Reshaping a nanobody against a RelE family toxin

The target is a type II toxin-antitoxin system RelE family toxin from Rhodoluna limnophila, with the sequence: MPQYTVEYRASAQRALLTELPLKIALAAEAFINGPLRENPQRVGKKLGKEFSRLWSARLATYRIIYEIREEQIVIVVVDVRHRAHVYAARRITG

The starting binder is a nanobody (VHH), with the sequence: EVQLVESGGGLVQPGGSLRLSCAASGFTFSEHYMSWVRQAPGKGLEWVSYITALLGLTNYADSVKGRFTISRDNSKNTLYLQMNSLRAEDTASYYCARNGDYPYSFDVWGQGTLVTVSS

The predicted pose of the binder on its target:
């Protein structure tokens, strides 16, 4: 099966580099580099409504927000945020 | 037994280049963010750069951005710092450090390698 190339929006980069507790950031990196790249449709679910092009995968109390670009075989990681903040519209769309 | 051992320091002319290496042992290297931190003679510690564990995302101090490149090889348990366009102000002992629970928190340190940039 093809592995997806992973790209990162600025918000995801900030999360992984500076904002997340490092235990969570490490877990997020492992998930992105493994299960997410292997099968992004299986490990997450589509968000609804105005976020219908985005997906969310569970990582403990955090969520990895991403978009799948099937034609290019690319996953764009948009953000990694606490589940209480998943629907903060500004950061999800950025 | 957790160890970080730096190498590659030396005397270099302004504008020159050096590549530092840091050999890690006694822990699972690929599970940790890693940093370079430097200390100029008679000065405090200055964080230089860090790199994430698996995805290769990097961050740099403004003073080195564009001139220094951090990298890692998890199969060799080795951290690197490529230093280009060196200036006298880069003269320092360079330490390999393992990041702790927070950015700019360091829980394991190497012994350092001296870089001297001088005509």
């Amino acid at each position: 099966m093809p592995q997806y190339t992973v790209e990162y929006r600025a918000s995801a980069q900030r999360a992984l580099l500076t904002e997340l507790p490092l235990k969570i950031a490490l877990a997020a990196e492992a998930f992105i580099n493994g299960p997410l790249r292997e099968n992004p449709q299986r490990v997450g679910k589509k968000l609804g409504k105005e976020f219908s092009r985005l997906w969310s995968a569970r990582l403990a109390t955090y969520r990895i927000i991403y978009e799948i670009r099937e034609e290019q075989i690319v996953i764009v990681v948009v953000d990694v945020r606490h589940r209480a903040h998943v629907y903060a519209a500004r950061r999800i769309t950025g | 037994e957790v160890q970080l051992v730096e190498s590659g320091g030396g005397l270099v002319q302004p504008g020159g280049s050096l590549r530092l290496s840091c050999a890690a042992s006694g822990f699972t290297f690929s599970e940790h963010y890693m940093s370079w931190v430097r200390q100029a003679p008679g000065k405090g510690l200055e964080w230089v750069s860090y790199i994430t564990a698996l995805l290769g995302l990097t961050n740099y101090a403004d003073s080195v951005k564009g001139r220094f490149t951090i990298s890692r090889d998890n199969s060799k348990n080795t951290l690197y710092l490529q230093m280009n366009s060196l200036r006298a102000e880069d003269t320092a002992s360079y330490y390999c450090a393992r990041n702790g629970d927070y950015p700019y928190s360091f829980d394991v340190w190497g012994q350092g390698t001296l870089v001297t940039v001088s005509s």

Residues are numbered sequentially along each chain, not by an antibody scheme. All structures and effects described here come from computation, not from experiment.

The site is largely helical and hydrophobic, with the target's acidic E29 set among leucines. From CDR1, binder Y33 hydrogen bonds to the backbone of target L16 and rests against L16, L22 and L26. In CDR2, binder Y50 bonds to the backbone of target L17, while binder T52 and the backbone of A53, L54 and L55 bond to target E29. Binder L55 and L57 both reach target Y8, and in CDR3, binder P103 lies against target T18.

What happens when CDR2 takes the changes L54F and T58H? The variant ranks far worse than the start. Binder L54 lies against target E29 and A30, whereas T58 only grazes target L17. The new rings may be too bulky, but the variant cannot be placed reliably on the target, so their contacts are unknown.

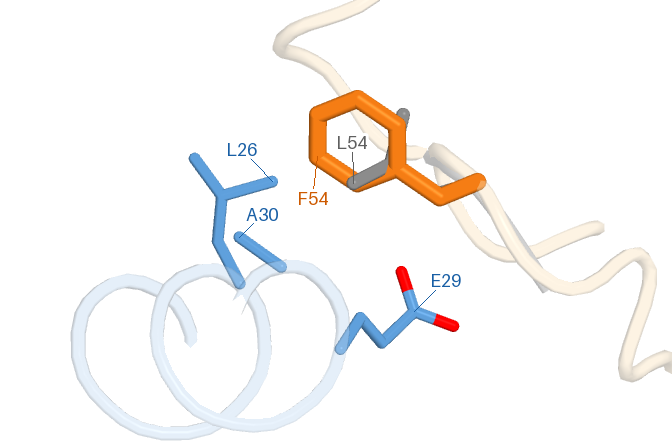
Binder L54F near target L26, E29 and A30, with the old side chain gray, the new one orange and target residues blue. Dashes in these pictures mark polar contacts in a single prediction; the description keeps to bonds found in a majority of the models.

How do E31K and Y33F in CDR1 fare? They are far inferior by the score, with no dependable binding geometry. Binder E31, whose charge is reversed, hardly reaches target L26. Phenylalanine keeps the ring of Y33 but lacks the hydroxyl that can bond to the target's L16 backbone, a plausible cost that this pair does not isolate.

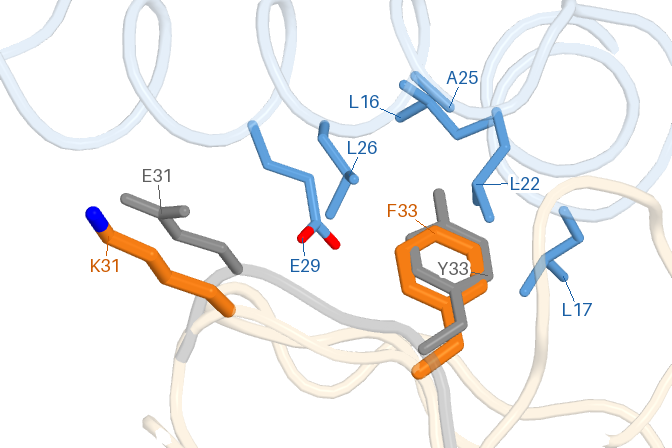
Binder Y33F and E31K beside target L16, L22, L26 and E29.

What about Y33N together with T58S? This variant is predicted to bind far more weakly, and its placement is uncertain. Asparagine can form hydrogen bonds, but is probably too short to cover target L16, L22 and L26 as tyrosine does. T58S removes a methyl group at the edge of the interface.

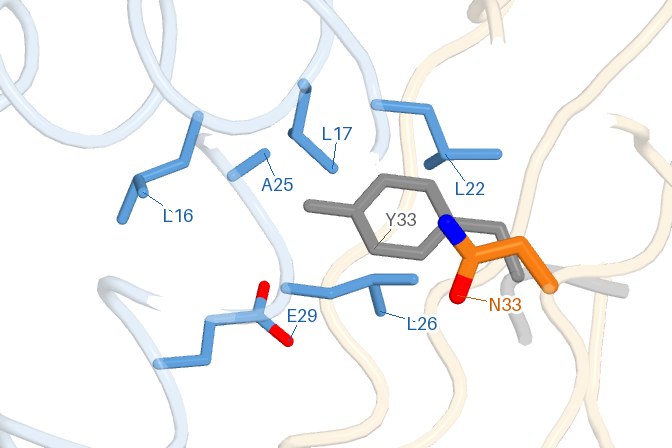
Binder Y33N among target L16, L17, L22 and L26.

Where does Y33F land when paired with L54N? It ranks worse than the start, though by less than it does with E31K. The binder gives up the hydroxyl facing target L16 and the leucine against target A30. No trustworthy complex shows what takes their place.

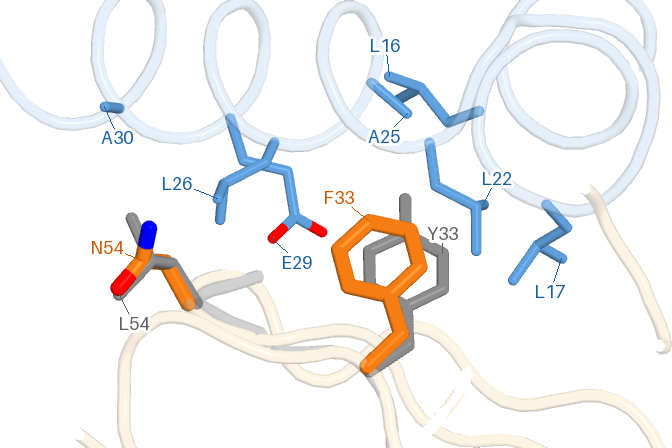
Binder Y33F and L54N with target L16, L22, E29 and A30.

How does the binder respond to H32N in CDR1 and L54Y in CDR2? It ranks far worse. Binder H32 only brushes target L26, while position 54 again receives a large ring beside target E29 and A30. Crowding is a reasonable guess, but the modelled arrangement is too uncertain to confirm it.

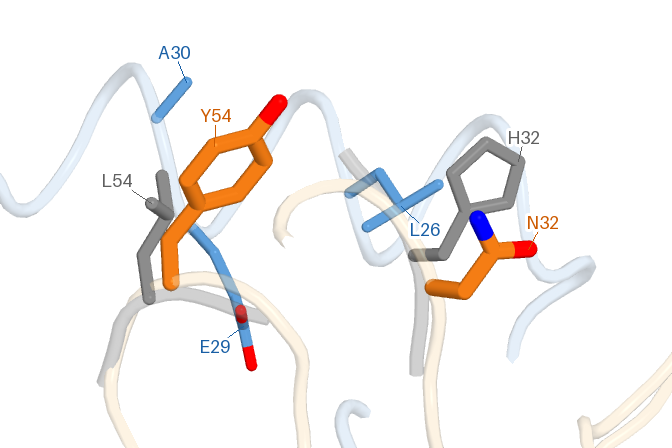
Binder L54Y and H32N near target L26, E29 and A30.

And if L54Y comes with Y33R? Predicted binding is far weaker, with no settled orientation. Arginine would put a charge where binder Y33 lies among the target's leucines, which may be costly. Either change could be responsible.

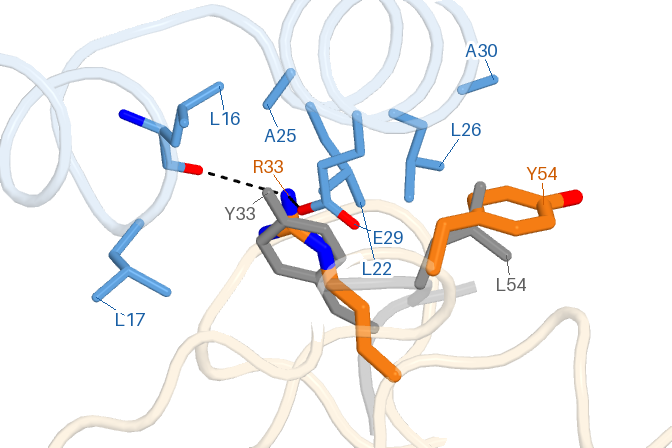
Binder Y33R and L54Y beside target L16, L22, L26 and E29.

What follows from Y33S with D101E in CDR3? The variant is far inferior by the score and has no reliable fit. Binder D101 scarcely meets target L22, and glutamate keeps its charge. Suspicion therefore leans toward serine, which is too small to fill the space of Y33.

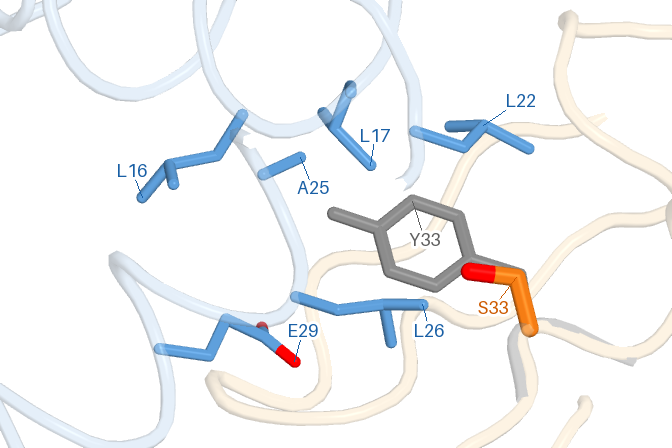
Binder Y33S, overlaid on the earlier design's pose, near target L16, L22 and L26.

What do Y50W and A53T do in CDR2? They rank far worse, leaving the new contacts unresolved. Tryptophan is larger than binder Y50 and may be unable to repeat its bond to the target's L17 backbone. Threonine adds a branched side chain where the binder's backbone meets target E29.

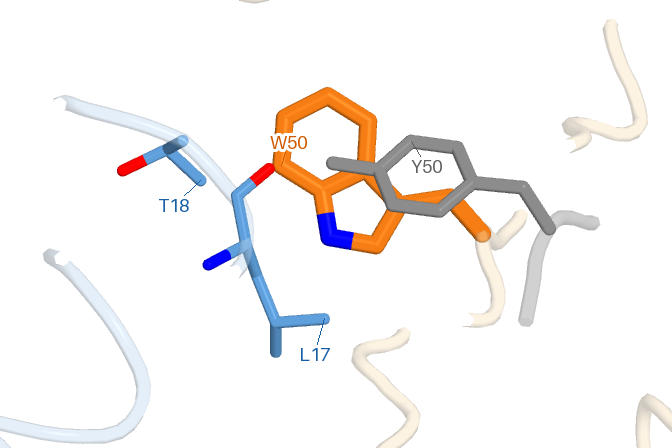
Binder Y50W next to target L17 and T18.

How does A53H with D101V compare? It is predicted to bind far more weakly. Histidine might crowd the binder backbone that bonds to target E29, and valine removes a charge near target L22. Without a credible model of the complex, neither effect is established.

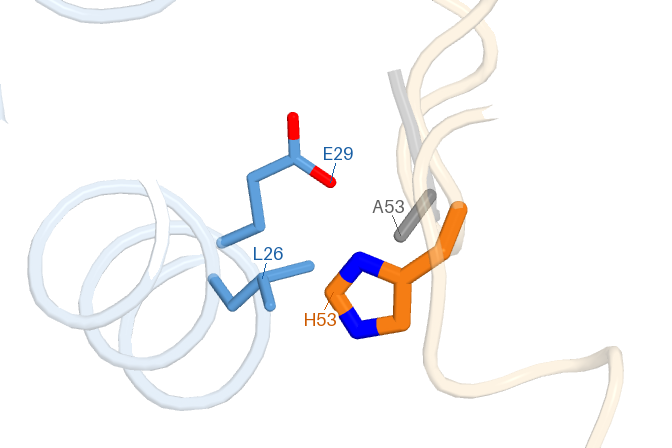
Binder A53H near target L26 and E29.

What comes of T52H and L55R in CDR2? The variant ranks far worse and cannot be positioned with confidence. Arginine might seem a natural partner for target E29. However, binder T52 already bonds to that residue, and L55 sits against target Y8, E29, I32 and N33, so the pair probably disturbs a close fit.

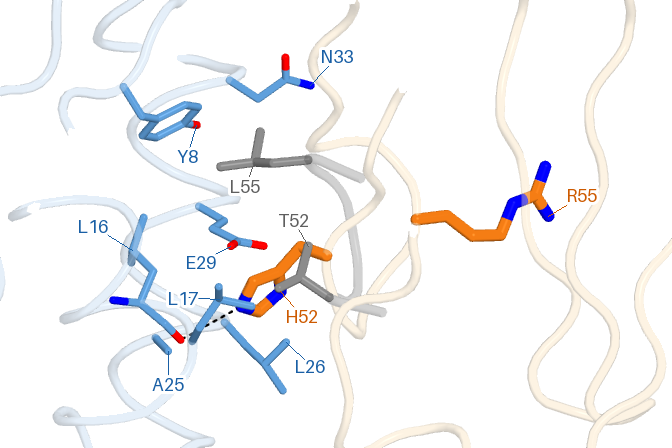
Binder T52H and L55R with target Y8, L17, E29 and N33.

What is the effect of G100S and Y102G in CDR3? The variant ranks better and becomes the best design so far, so both changes carry forward. Both binder positions only skim target L22, before and after, and the contacts do not explain the gain. Moving a flexible glycine may alter the shapes open to the loop.

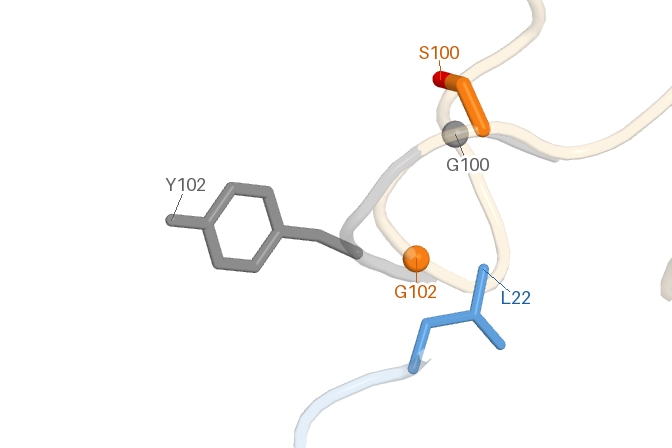
Binder G100S and Y102G near target L22.

On that background, what do Y50R and L54N bring? The variant is predicted to bind more tightly, and both changes are kept. Binder R50 retains the bond to the target's L17 backbone without tyrosine's packing. Binder N54 retains the backbone bond to target E29 but no longer rests on E29 and A30.

The neighbors adjust too. Binder Y33 gains a hydrogen bond to target E29, and binder N59 settles against target L17. Meanwhile, binder T52 loses its bond and packing with target E29, and binder L55 loses its backbone bond there. The benefit may lie in this rearrangement, and neither change can be credited alone.

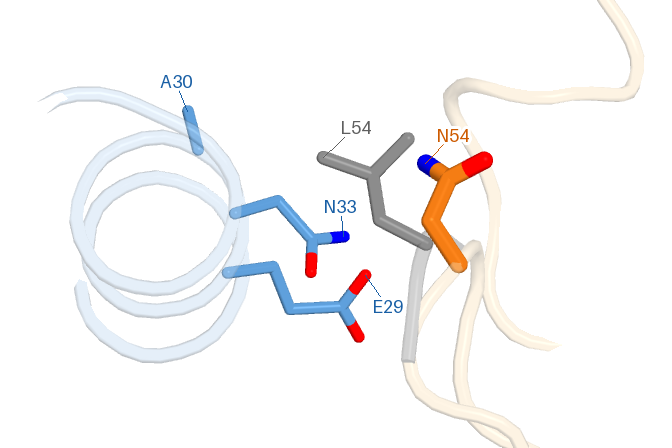
Binder L54N beside target E29, A30 and N33.

What if CDR2 then takes L55N and L57D? The result is far inferior by the score to the best design so far, with no clear binding mode. Binder L55 had covered target Y8 and E29, and binder L57 target Y8, Q13, L16 and L17. Polar replacements probably suit this mostly oily patch poorly, since burying them means stripping away water.

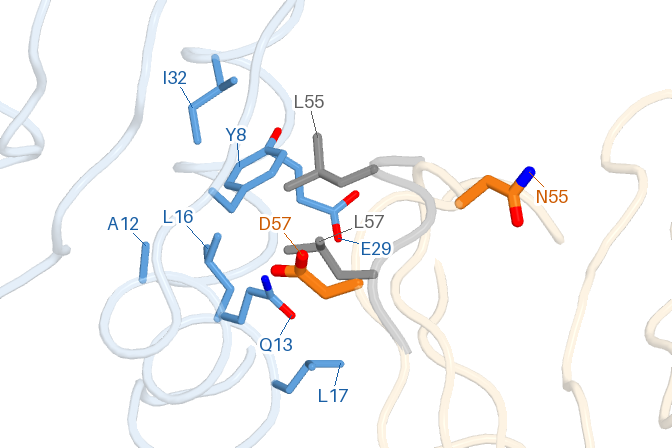
Binder L57D and L55N, overlaid on the earlier design's pose, near target Y8, Q13, L17 and E29.

What happens if R50Y and G102Y restore the starting tyrosines? The variant ranks far worse, and its geometry is uncertain. It replaces binder R50, bonded to target L17, and binder G102, at the fringe of target L22. The starting design accommodates both tyrosines, so their effect may depend on the binder's N54 and S100, which remain.

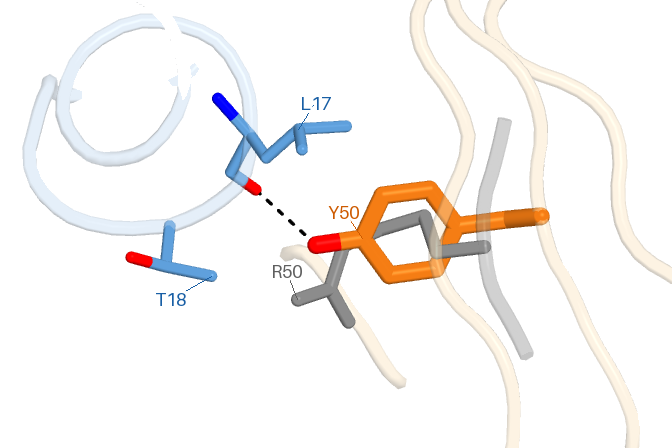
Binder R50Y next to target L17 and T18.

How do Y33M and T52S perform? They are predicted to bind more weakly. Binder M33 lies against target L17 and L22 but loses tyrosine's hydrogen bonds to target L16 and E29. Binder S52 only grazes target L17, where threonine had packed, and binder N59 loses its packing there too. Hydrophobic contact alone seems a poor substitute.

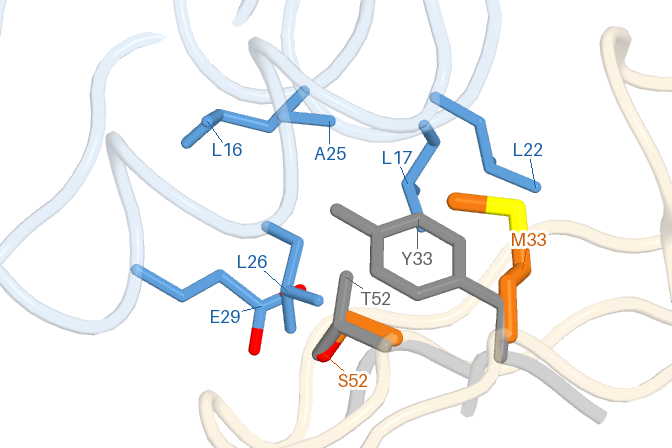
Binder Y33M and T52S among target L16, L17, L22 and E29.

Where do L55F and T58I leave the design? It ranks far worse, with no convincing placement. Phenylalanine is hydrophobic like binder L55, but its rigid ring may not fit against target Y8 and E29. Isoleucine at binder position 58, on the margin of target L17, could also contribute.

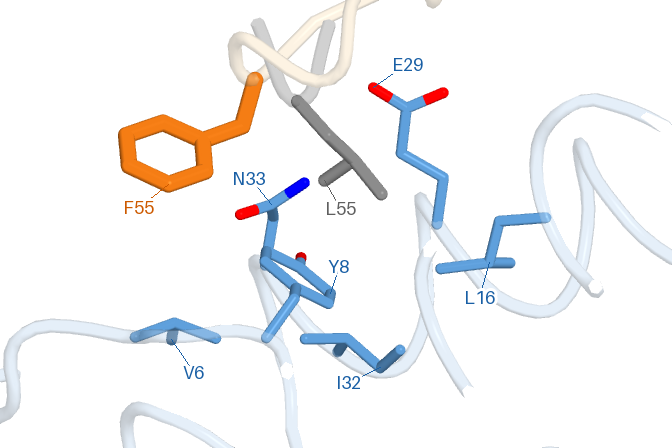
Binder L55F with target Y8, E29, I32 and N33.

What results from N99L and P103Y in CDR3? The variant is superior by the score and becomes the best design so far. Binder N99 hardly reached target L22, whereas L99 presses against it. Binder P103 rested on target T18, but Y103 spreads across L17, T18, L20 and L22 and hydrogen bonds to the L20 backbone. Together they appear to bury more hydrophobic surface while satisfying a polar backbone group.

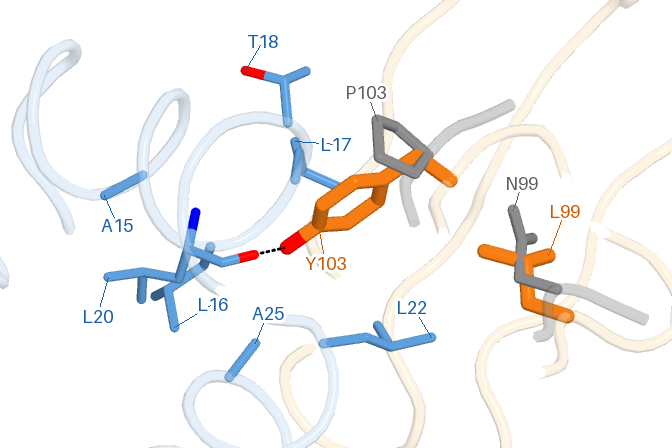
Binder P103Y and N99L beside target L17, T18, L20 and L22.

How does that design take R50E and Y103M? It is predicted to bind far more weakly, and the new contacts cannot be read reliably. Glutamate reverses the charge of binder R50 and cannot donate a hydrogen bond to the target's L17 backbone. Methionine lacks the ring and hydroxyl that binder Y103 presents around target L20. Both losses may matter.

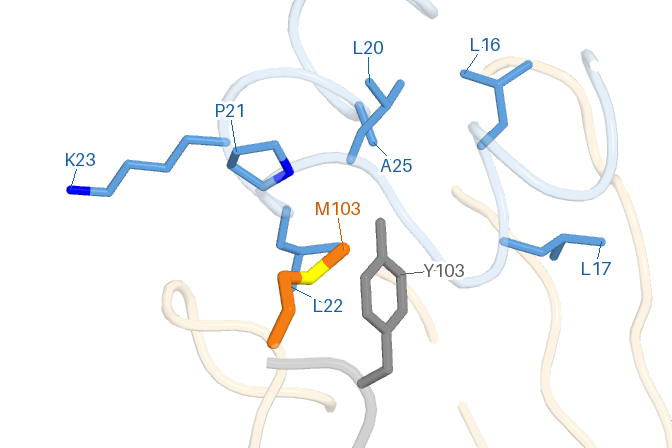
Binder Y103M, overlaid on the earlier design's pose, near target L17, L20 and L22.

The best design overall carries Y50R, L54N, N99L, G100S, Y102G and P103Y. It ranks far better than the start, and its interface is predicted with confidence.

Its sequence is: EVQLVESGGGLVQPGGSLRLSCAASGFTFSEHYMSWVRQAPGKGLEWVSRITANLGLTNYADSVKGRFTISRDNSKNTLYLQMNSLRAEDTASYYCARLSDGYYSFDVWGQGTLVTVSS

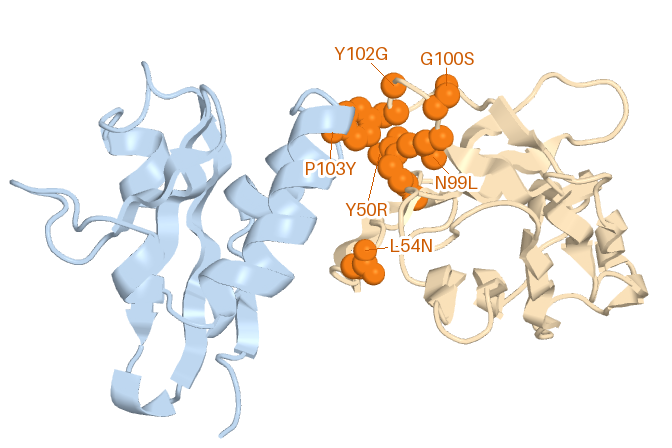
The whole final complex, with the target pale blue, the binder pale orange and side chains that differ from the start as orange spheres.

Against this target, the predictions favor a binder that covers the leucines while hydrogen bonding to the backbone beside them. Tyrosine does both jobs at binder positions 33 and 103, bonding to target L16 and L20 respectively. Binder position 50 appears to need a long hydrogen bond donor for target L17, with arginine preferred in combination with N54. Leucine suits binder positions 55 and 57, over target Y8 and its neighbors, and position 99, against target L22. Binder T52 and N59 add packing on target L17.

Around target E29, the favored arrangement uses the backbone of binder A53 and N54, with modest side chains and a further bond from N54 to target N33. In CDR3, S100 and G102 are favored as a pair despite little contact.

The predictions discourage replacing binder Y33, putting bulky residues at positions 52 to 55, making 55 and 57 polar, or removing the donors at 50 and 103. Because every variant pairs two changes, these preferences are firmer for the combinations than for any single residue.